Client: My target is the UPF0102 protein PERMA_0362 from Persephonella marina: MFSWIKGKEGEDKAVEYLRNSGYRILERNFRSRFGEIDIIAEDNGTIVIVEVRSKGSTGYGYPEESIDHKKVRKIIKTAQFYLLKRDIKGKQVRFDIISIVNNNIFHIKNAFDLDY

My starting binder is a nanobody: EVQLLESGGGLVQPGGSLRLSCAASGFTLSSTSMYWVRQAPGKGPEWVSTISSRSGTTYYADSVKGRFTISRDNSKNTLYLQMNSLRAEDTAVYYCAKLVYTEDDPLRFYRGQGTLVTVSS

Backbone model:
């Protein structure tokens, strides 16, 4: 519950950052049976799928943390479902991560793609 | 144990070139997307470049596009950043990074200790 509220604050900061950077916000908190997407935006005709990380995540992991592709695949499947549901065709799709640590925004463009 | 060890930094004149290396161990480089990130003194981190996991597609920040090239050598499990036409504003500690994920945690980045690049006359 409390981490849910903190995640919302970070998402609001990410939306503000994206708008100030010239992105158009298309959807927030899009859900499917495959997973959830925090923000879906458009940057010069490119659909940008954004995963937001706030202060509950340091932005850097420890070496012993395992790699698990399941989270990334859920995001990809949810993005594909979104495109189908909204009948979006012929647009480039990009996956970004925005990390927010101590009010510093770290925006990684093309953090992963569909071949993940 | 996963490790990322950056090397190849140093002092270079504007217009010069450097090649950074990132030796990876404990995982296969081509199994995940890899990144170069830099942090200038007194500033927040800045994404520089991505190489995708399987296809090897490369992406660059606008500030380095055309000057920097990310690549990997899977036989050596090593990531590279070729930096050409260096400018004073490229001065930073450079890190290679990868995504890490646990079942209970959101996506995170793991990075090495970094290598310092100083571009100065």
């Amino acid at each position: 519950m409390f981490s849910w509220i903190k995640g919302k604050e970070g998402e609001d900061k990410a939306v503000e950052y994206l708008r100030n950077s010239g992105y158009r916000i298309l959807e927030r908190n899009f859900r499917s049976r495959f997973g959830e997407i925090d923000i879906i935006a458009e940057d010069n005709g490119t659909i940008v799928i954004v995963e937001v990380r706030s202060k509950g995540s340091t932005g850097y992991g420890y070496p012993e943390e395992s790699i698990d592709h399941k989270k990334v695949r859920k995001i990809i499947k949810t993005a594909q479902f979104y495109l189908l549901k909204r009948d979006i065709k012929g647009k480039q799709v990009r996956f970004d991560i925005i990390s927010i640590v101590n009010n510093n925004i770290f925006h990684i463009k093309n953090a992963f793609d569909l071949d993940y | 144990e996963v490790q990322l060890l950056e090397s190849g930094g140093g002092l270079v004149q504007p217009g010069g070139s450097l090649r950074l290396s990132c030796a990876a161990s404990g995982f296969t480089l081509s199994s995940t997307s890899m990144y170069w990130v830099r942090q200038a003194p007194g500033k927040g981190p800045e994404w520089v470049s991505t190489i995708s996991s399987r296809s090897g597609t490369t992406y660059y920040a606008d500030s380095v596009k055309g000057r920097f090239t990310i690549s990997r050598d899977n036989s050596k499990n090593t990531l590279y950043l070729q930096m050409n036409s260096l400018r004073a504003e490229d001065t930073a500690v450079y890190y290679c990074a990868k995504l890490v994920y646990t079942e209970d945690d959101p996506l995170r980045f793991y990075r090495g200790q970094g290598t310092l690049v100083t571009v100065s006359s």

How does it sit?

Consultant: Every structure and outcome here is computed, with no binding measurements behind it. Numbering runs sequentially along each chain, without an antibody scheme. The binder's CDR3 loop lies along the target from Gly59 to Val72. Binder Tyr35, Val37, Pro45 and Trp47 cover the region around target Phe106 and Ile108, while CDR2 reaches target Asn110, Asp113 and Asp115. Each binder mutant is made from, and compared with, the best design so far, called the reference.

Client: Is binding diminished by proline 106 to arginine with phenylalanine 109 to leucine?

Consultant: No, predicted binding is enhanced, and this becomes the reference. Binder Pro106 rested against target Arg53, whereas Arg106 has no steady partner. Binder Leu109 keeps target Ile108 and the backbone bond to Gly61, exchanging Gly59 and Ile97 for Tyr60 and Phe106. A smaller hydrophobic side chain may fit that patch better, but neither mutation is isolated.

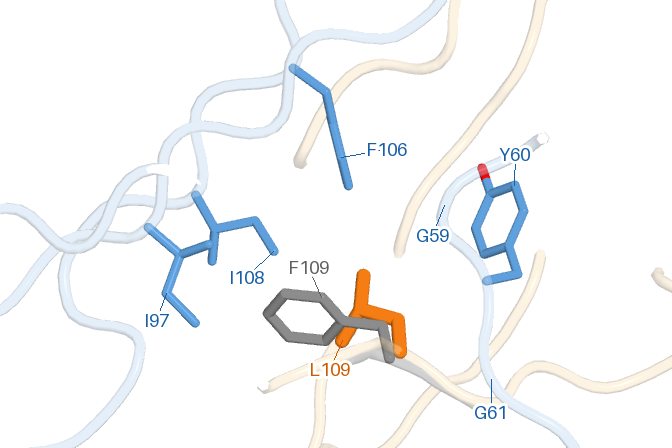
Phenylalanine 109 to leucine near target Tyr60, Phe106 and Ile108, with the old side chain gray, the new orange and the target's residues blue. Each close-up shows one of several predicted models, with close polar atoms joined by dashes; a bond that most other predictions lack is treated as absent in the text.

Client: Does tyrosine 101 to glycine outperform the reference?

Consultant: Yes, by a wide predicted margin, so it is carried forward. Binder Tyr101 lay against target Asp68 and Lys71 and bonded to the Ser66 backbone; glycine only grazes the target. The pose shifts, bringing binder Val2 to target Pro63, and binder Ser31 to target Glu65 and His69. Less bulk and a freer backbone probably let CDR3 settle better.

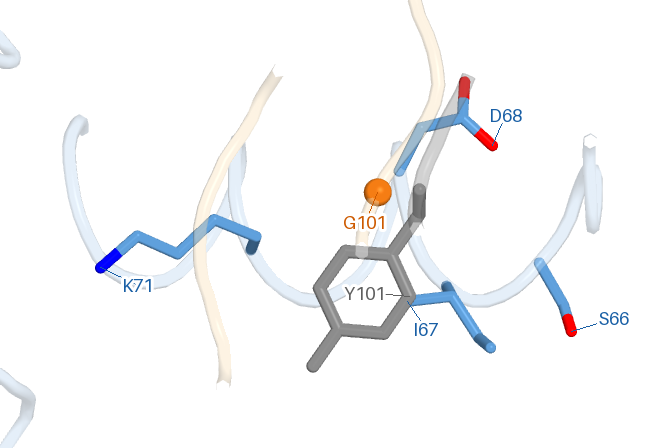
Tyrosine 101 to glycine, beside target Ser66, Asp68 and Lys71.

Client: Does serine 33 to proline with threonine 57 to serine make it bind better?

Consultant: No, predicted binding stays about the same, and the reference stands. Binder Pro33 trades serine's hydrogen bond to the target Ala111 backbone for packing against Ala111, Phe112 and Tyr116. Binder position 57 has no steady contact either way. The pose shifts and the binder's Val2 and Ser31 contacts disappear, so gains and losses may cancel.

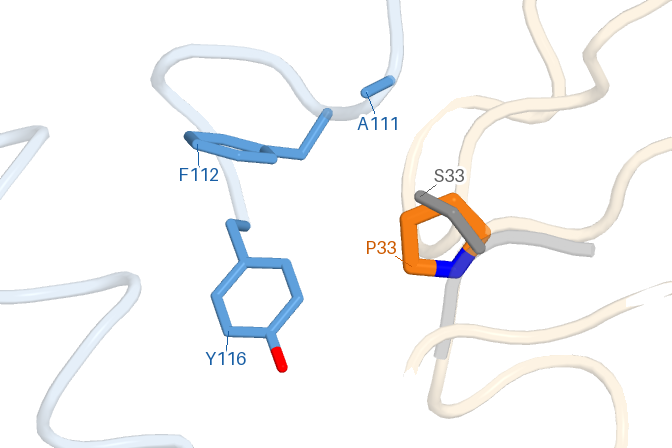
Serine 33 to proline, beside target Ala111, Phe112 and Tyr116.

Client: True or false: combining threonine 32 to phenylalanine, serine 33 to leucine and glycine 101 to lysine boosts affinity.

Consultant: False; predicted affinity drops sharply. In a different pose, binder positions 32 and 33 lose their hydrogen bonds to target Tyr116 and Ala111. The phenylalanine finds no steady partner, the leucine meets target Asn110 and Phe112, and the lysine meets target His69. Three larger side chains may be too much for the old arrangement.

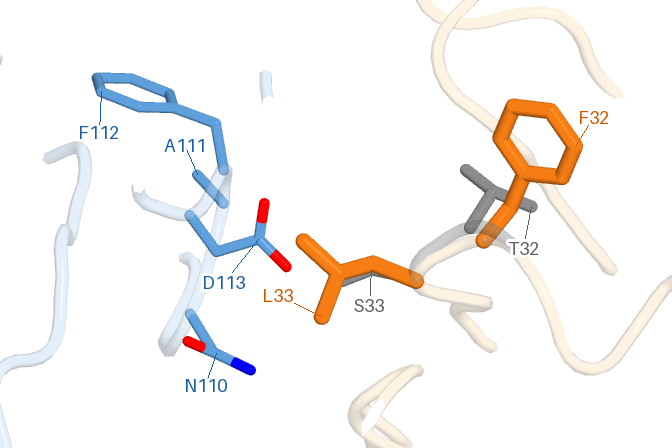
Serine 33 to leucine and threonine 32 to phenylalanine near target Asn110 and Phe112, with the old binder overlaid on the new pose.

Client: Does arginine 54 to lysine with glutamate 103 to tyrosine weaken binding?

Consultant: Yes, greatly, in the prediction. Binder Arg54 rested on target Asp115, which the shorter lysine hardly reaches. Binder position 103, previously without a steady partner, now lies against target Tyr60 and Glu65, and the binder's Val2 and Ser31 contacts go. Either mutation could be responsible.

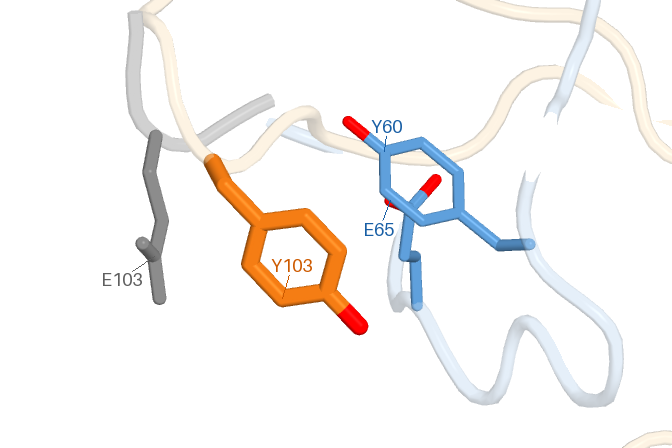
Glutamate 103 to tyrosine, beside target Tyr60 and Glu65.

Client: Which binds more tightly, glutamate 103 to tyrosine alone or the reference?

Consultant: Neither; they are predicted to be equivalent, so the reference stays. Here binder Tyr103 hydrogen-bonds to target Asp68 and Lys74 and touches Lys70, perhaps offsetting the lost contacts of binder Val2 and Ser31. That implicates binder Lys54 in the previous drop, at least alongside Tyr103.

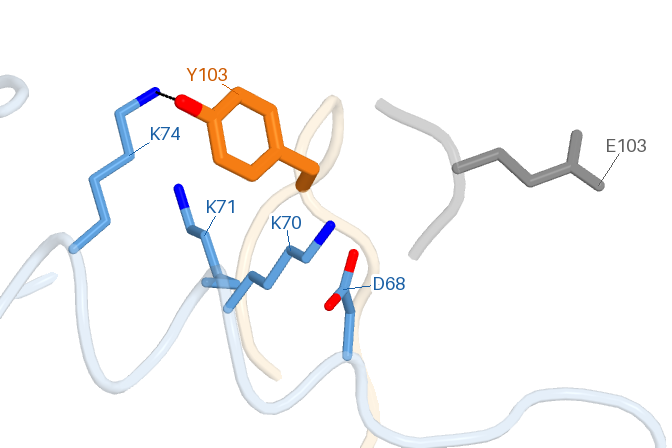
Glutamate 103 to tyrosine near target Asp68, Lys70 and Lys74, with the old binder overlaid on the new pose.

Client: Is binding diminished by threonine 32 to phenylalanine alone?

Consultant: Yes, predicted binding is diminished. Binder Thr32 hydrogen-bonded to target Tyr116; phenylalanine has no hydroxyl and lies against target Ile67 and His69 instead. Binder Ser31 also loses its bond to target Glu65. A small polar residue seems to suit this spot better.

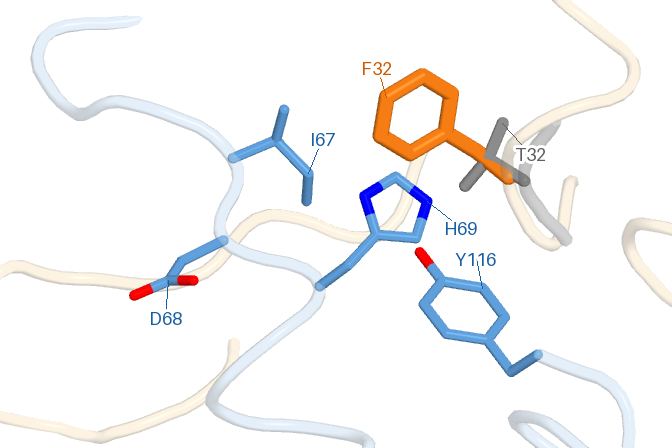
Threonine 32 to phenylalanine, beside target Ile67, His69 and Tyr116.

Client: Does a mutant with serine 31 to asparagine, leucine 99 to phenylalanine and leucine 109 to tyrosine outperform the reference?

Consultant: No, it is predicted to underperform badly. In the reference, the serine bonds to target Glu65 and His69, and the two leucines touch target Tyr116, Phe106 and Ile108. The larger rings might crowd the interface, but the mutant cannot be placed reliably, so contacts cannot explain the result.

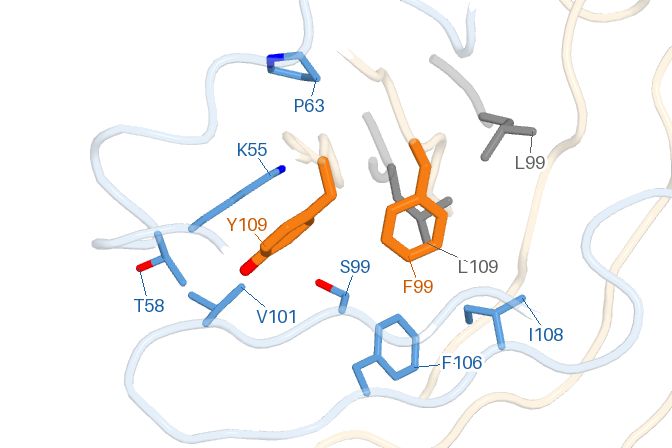
Leucine 99 to phenylalanine and leucine 109 to tyrosine, with target Pro63, Phe106 and Ile108.

Client: Do serine 33 to proline, arginine 54 to lysine and glutamate 103 to tyrosine together make it bind better?

Consultant: Yes, predicted binding goes up, making this the reference. Binder Pro33 gives up serine's bond to target Ala111 and sits against the Phe112 and Tyr116 rings. Binder Lys54 keeps target Asp115, and binder Tyr103 gains bonds to target Asp68 and Lys74. The pose shifts: binder Val2, Trp47 and Thr50 gain bonds to the target backbone, while binder Ser31 and Thr32 lose hydrogen bonds. Only proline separates this from the much poorer Lys54 and Tyr103 pair, yet it brought no gain alongside Ser57, so the mutations appear interdependent.

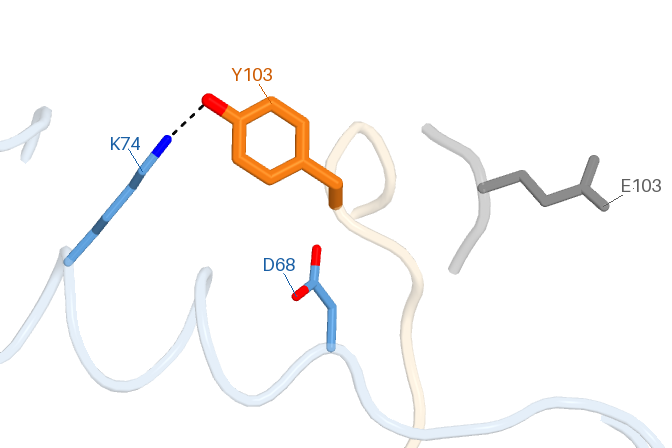
Glutamate 103 to tyrosine near target Asp68 and Lys74, with the old binder overlaid on the new pose.

Client: True or false: combining tyrosine 59 to leucine, tyrosine 103 to asparagine and leucine 107 to arginine boosts affinity.

Consultant: False; predicted affinity falls steeply, and no dependable pose emerges to explain it. Binder Tyr59 bonded to target Asp113, binder Tyr103 to target Lys74, and binder Leu107 nestled among target Lys71, Val72 and Phe112. A positive charge in that largely hydrophobic spot, beside a lysine, is one plausible cause.

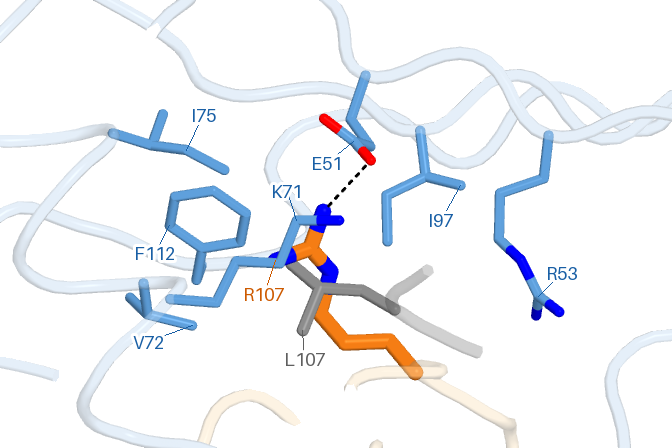
Leucine 107 to arginine, with target Lys71, Val72 and Phe112.

Client: Do valine 100 to glutamate, arginine 106 to histidine and leucine 109 to tyrosine together weaken binding?

Consultant: Yes, the predicted loss is large. In the current reference, binder Arg106 forms salt bridges with target Asp38 and Glu51; histidine keeps only the contact with target Arg53. Binder Glu100 puts an acid where valine touched target Glu65, and binder Tyr109 swaps target Phe106 for Ile97. Poorer charge pairing may matter, though the effects cannot be separated.

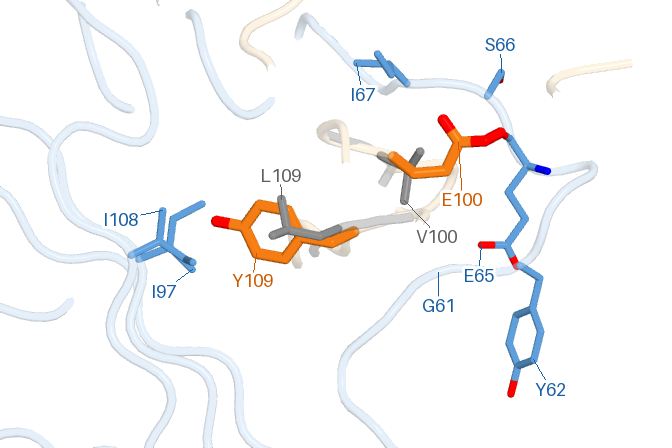
Leucine 109 to tyrosine and valine 100 to glutamate, near target Glu65, Ile97 and Ile108.

Client: Which binds more tightly, arginine 108 to phenylalanine or the reference?

Consultant: The reference is predicted to. Binder Arg108 forms a salt bridge with target Glu65, despite lying near the like-charged target Arg53. Phenylalanine touches target Arg53, Tyr60 and Gly61 but cannot pair charges, suggesting that the bridge is worth more than the ring's packing.

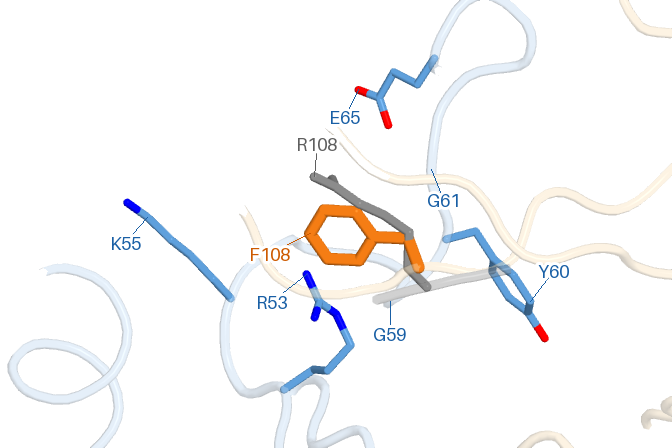
Arginine 108 to phenylalanine, beside target Arg53, Tyr60 and Glu65.

Client: Is binding diminished by tyrosine 103 to glutamate?

Consultant: No, predicted binding is about level, and the reference keeps tyrosine. Binder Glu103 replaces the hydrogen bond and packing at target Lys74 with a salt bridge, but sits near the negative target Asp68. The exchange seems even, so the earlier triple mutant's gain apparently does not require tyrosine.

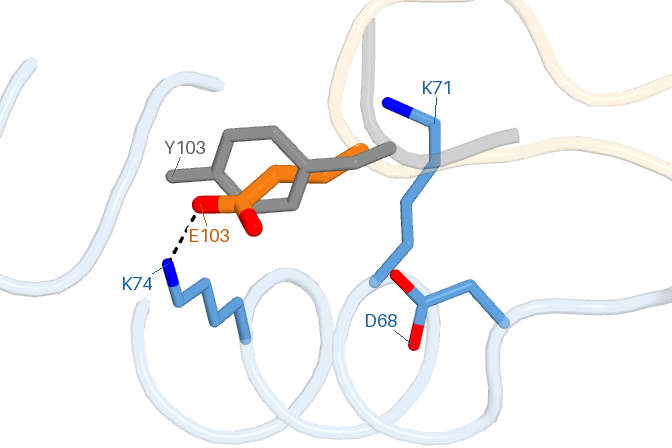
Tyrosine 103 to glutamate, beside target Asp68 and Lys74.

Client: Does a mutant with proline 33 to alanine, tyrosine 59 to histidine and glycine 101 to methionine outperform the reference?

Consultant: No, its modelled binding is far poorer. Binder Ala33 loses proline's packing against target Phe112 and Tyr116, and binder His59 bonds to target Asn110 instead of Asp113. The reference's Gly101 makes backbone bonds with target Ser66 and Asp68; methionine loses both, leaning on Asp68 and Lys71 in a shifted pose. Any of these could contribute.

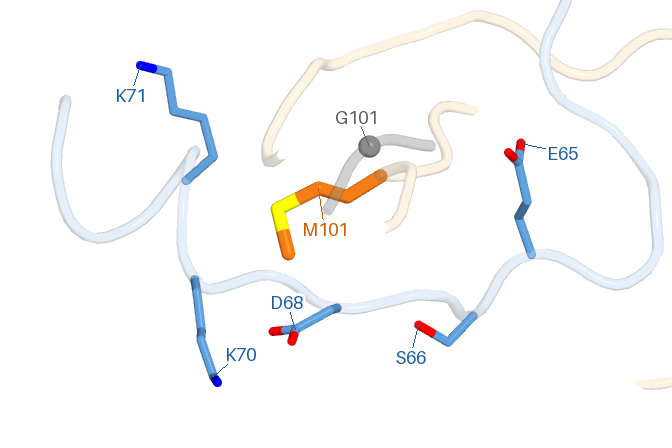
Glycine 101 to methionine, beside target Ser66, Asp68 and Lys71.

Client: Do serine 31 to alanine, glycine 101 to histidine and threonine 102 to tyrosine together make it bind better?

Consultant: No, it is predicted to bind much worse. Binder position 31 only brushes target His69 either way. Binder His101 spreads over target Asp68 through Lys71, and binder Tyr102 reaches target Pro63, where threonine made only glancing contacts nearby. But the pose shifts, breaking glycine's backbone pairing and the bond from binder Val2 to target Pro63. The added packing apparently cannot compensate.

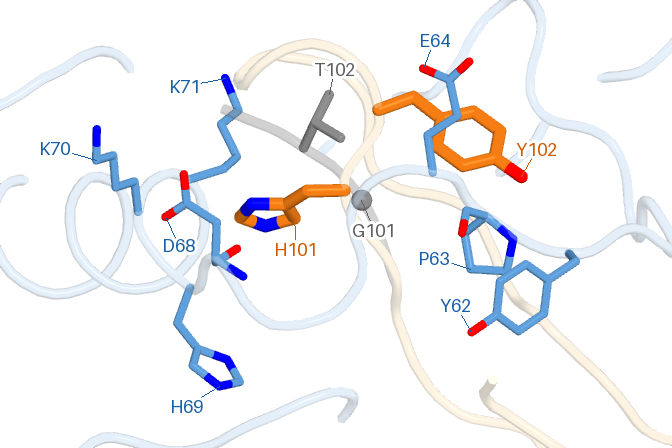
Glycine 101 to histidine and threonine 102 to tyrosine, near target Pro63, Asp68 and His69.

Client: True or false: lysine 54 to arginine with arginine 106 to isoleucine boosts affinity.

Consultant: False; predicted affinity goes far down. Binder Arg54 adds a salt bridge to target Asp115, but binder Ile106 loses those to target Asp38 and Glu51, and the pose shifts. Leaving those acids unpaired is a likely cause, although that mutation is not isolated.

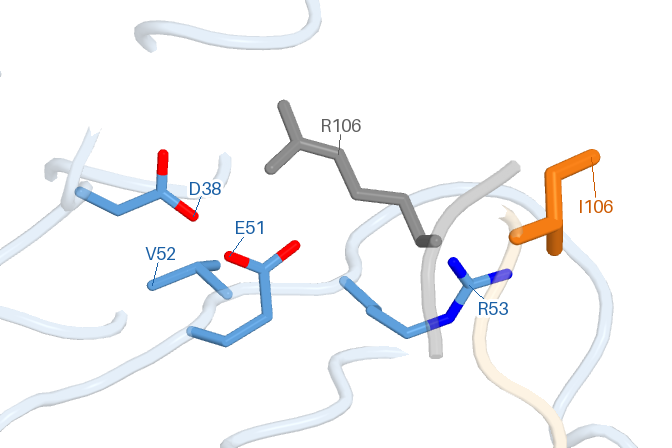
Arginine 106 to isoleucine, beside target Asp38, Glu51 and Arg53.

Client: Which design is best overall?

Consultant: The one carrying Pro33, Lys54, Gly101, Tyr103, Arg106 and Leu109. It is predicted to bind far better than the start, with a confidently modelled interface: EVQLLESGGGLVQPGGSLRLSCAASGFTLSSTPMYWVRQAPGKGPEWVSTISSKSGTTYYADSVKGRFTISRDNSKNTLYLQMNSLRAEDTAVYYCAKLVGTYDDRLRLYRGQGTLVTVSS

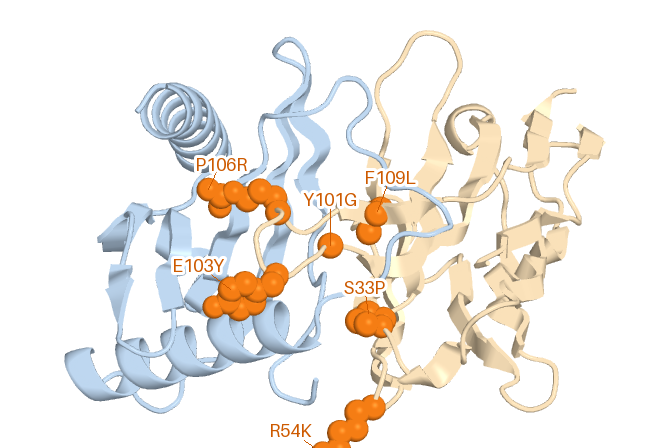
The final complex, with the target pale blue, the binder pale orange and side chains that differ from the start as orange spheres.

Client: What does this target want from a binder?

Consultant: The predictions favor a CDR3 that pairs closely with the target backbone. Binder Gly101, against target Ser66 and Asp68, is the clearest single gain. They also favor positive charges facing the target's acids: binder Arg108 at target Glu65 and, less directly supported, binder Arg106 at target Asp38 and Glu51. Binder position 103 accepts tyrosine or glutamate beside target Lys74.

Compact nonpolar side chains appear to suit the hydrophobic patches: binder Leu109 on target Phe106 and Ile108, binder Leu107 on target Val72, and binder Pro33, in combination with Lys54, on target Phe112 and Tyr116. Binder Tyr35, Trp47 and Tyr59 add aromatic packing and hydrogen bonds between target Ile108 and Asp113.

The predictions disfavor phenylalanine at binder positions 32 and 108, and bulk at 101. Tyrosine at 109, charge at 100 or 107, and removing Arg106 are suspect, but only on evidence from combined mutations.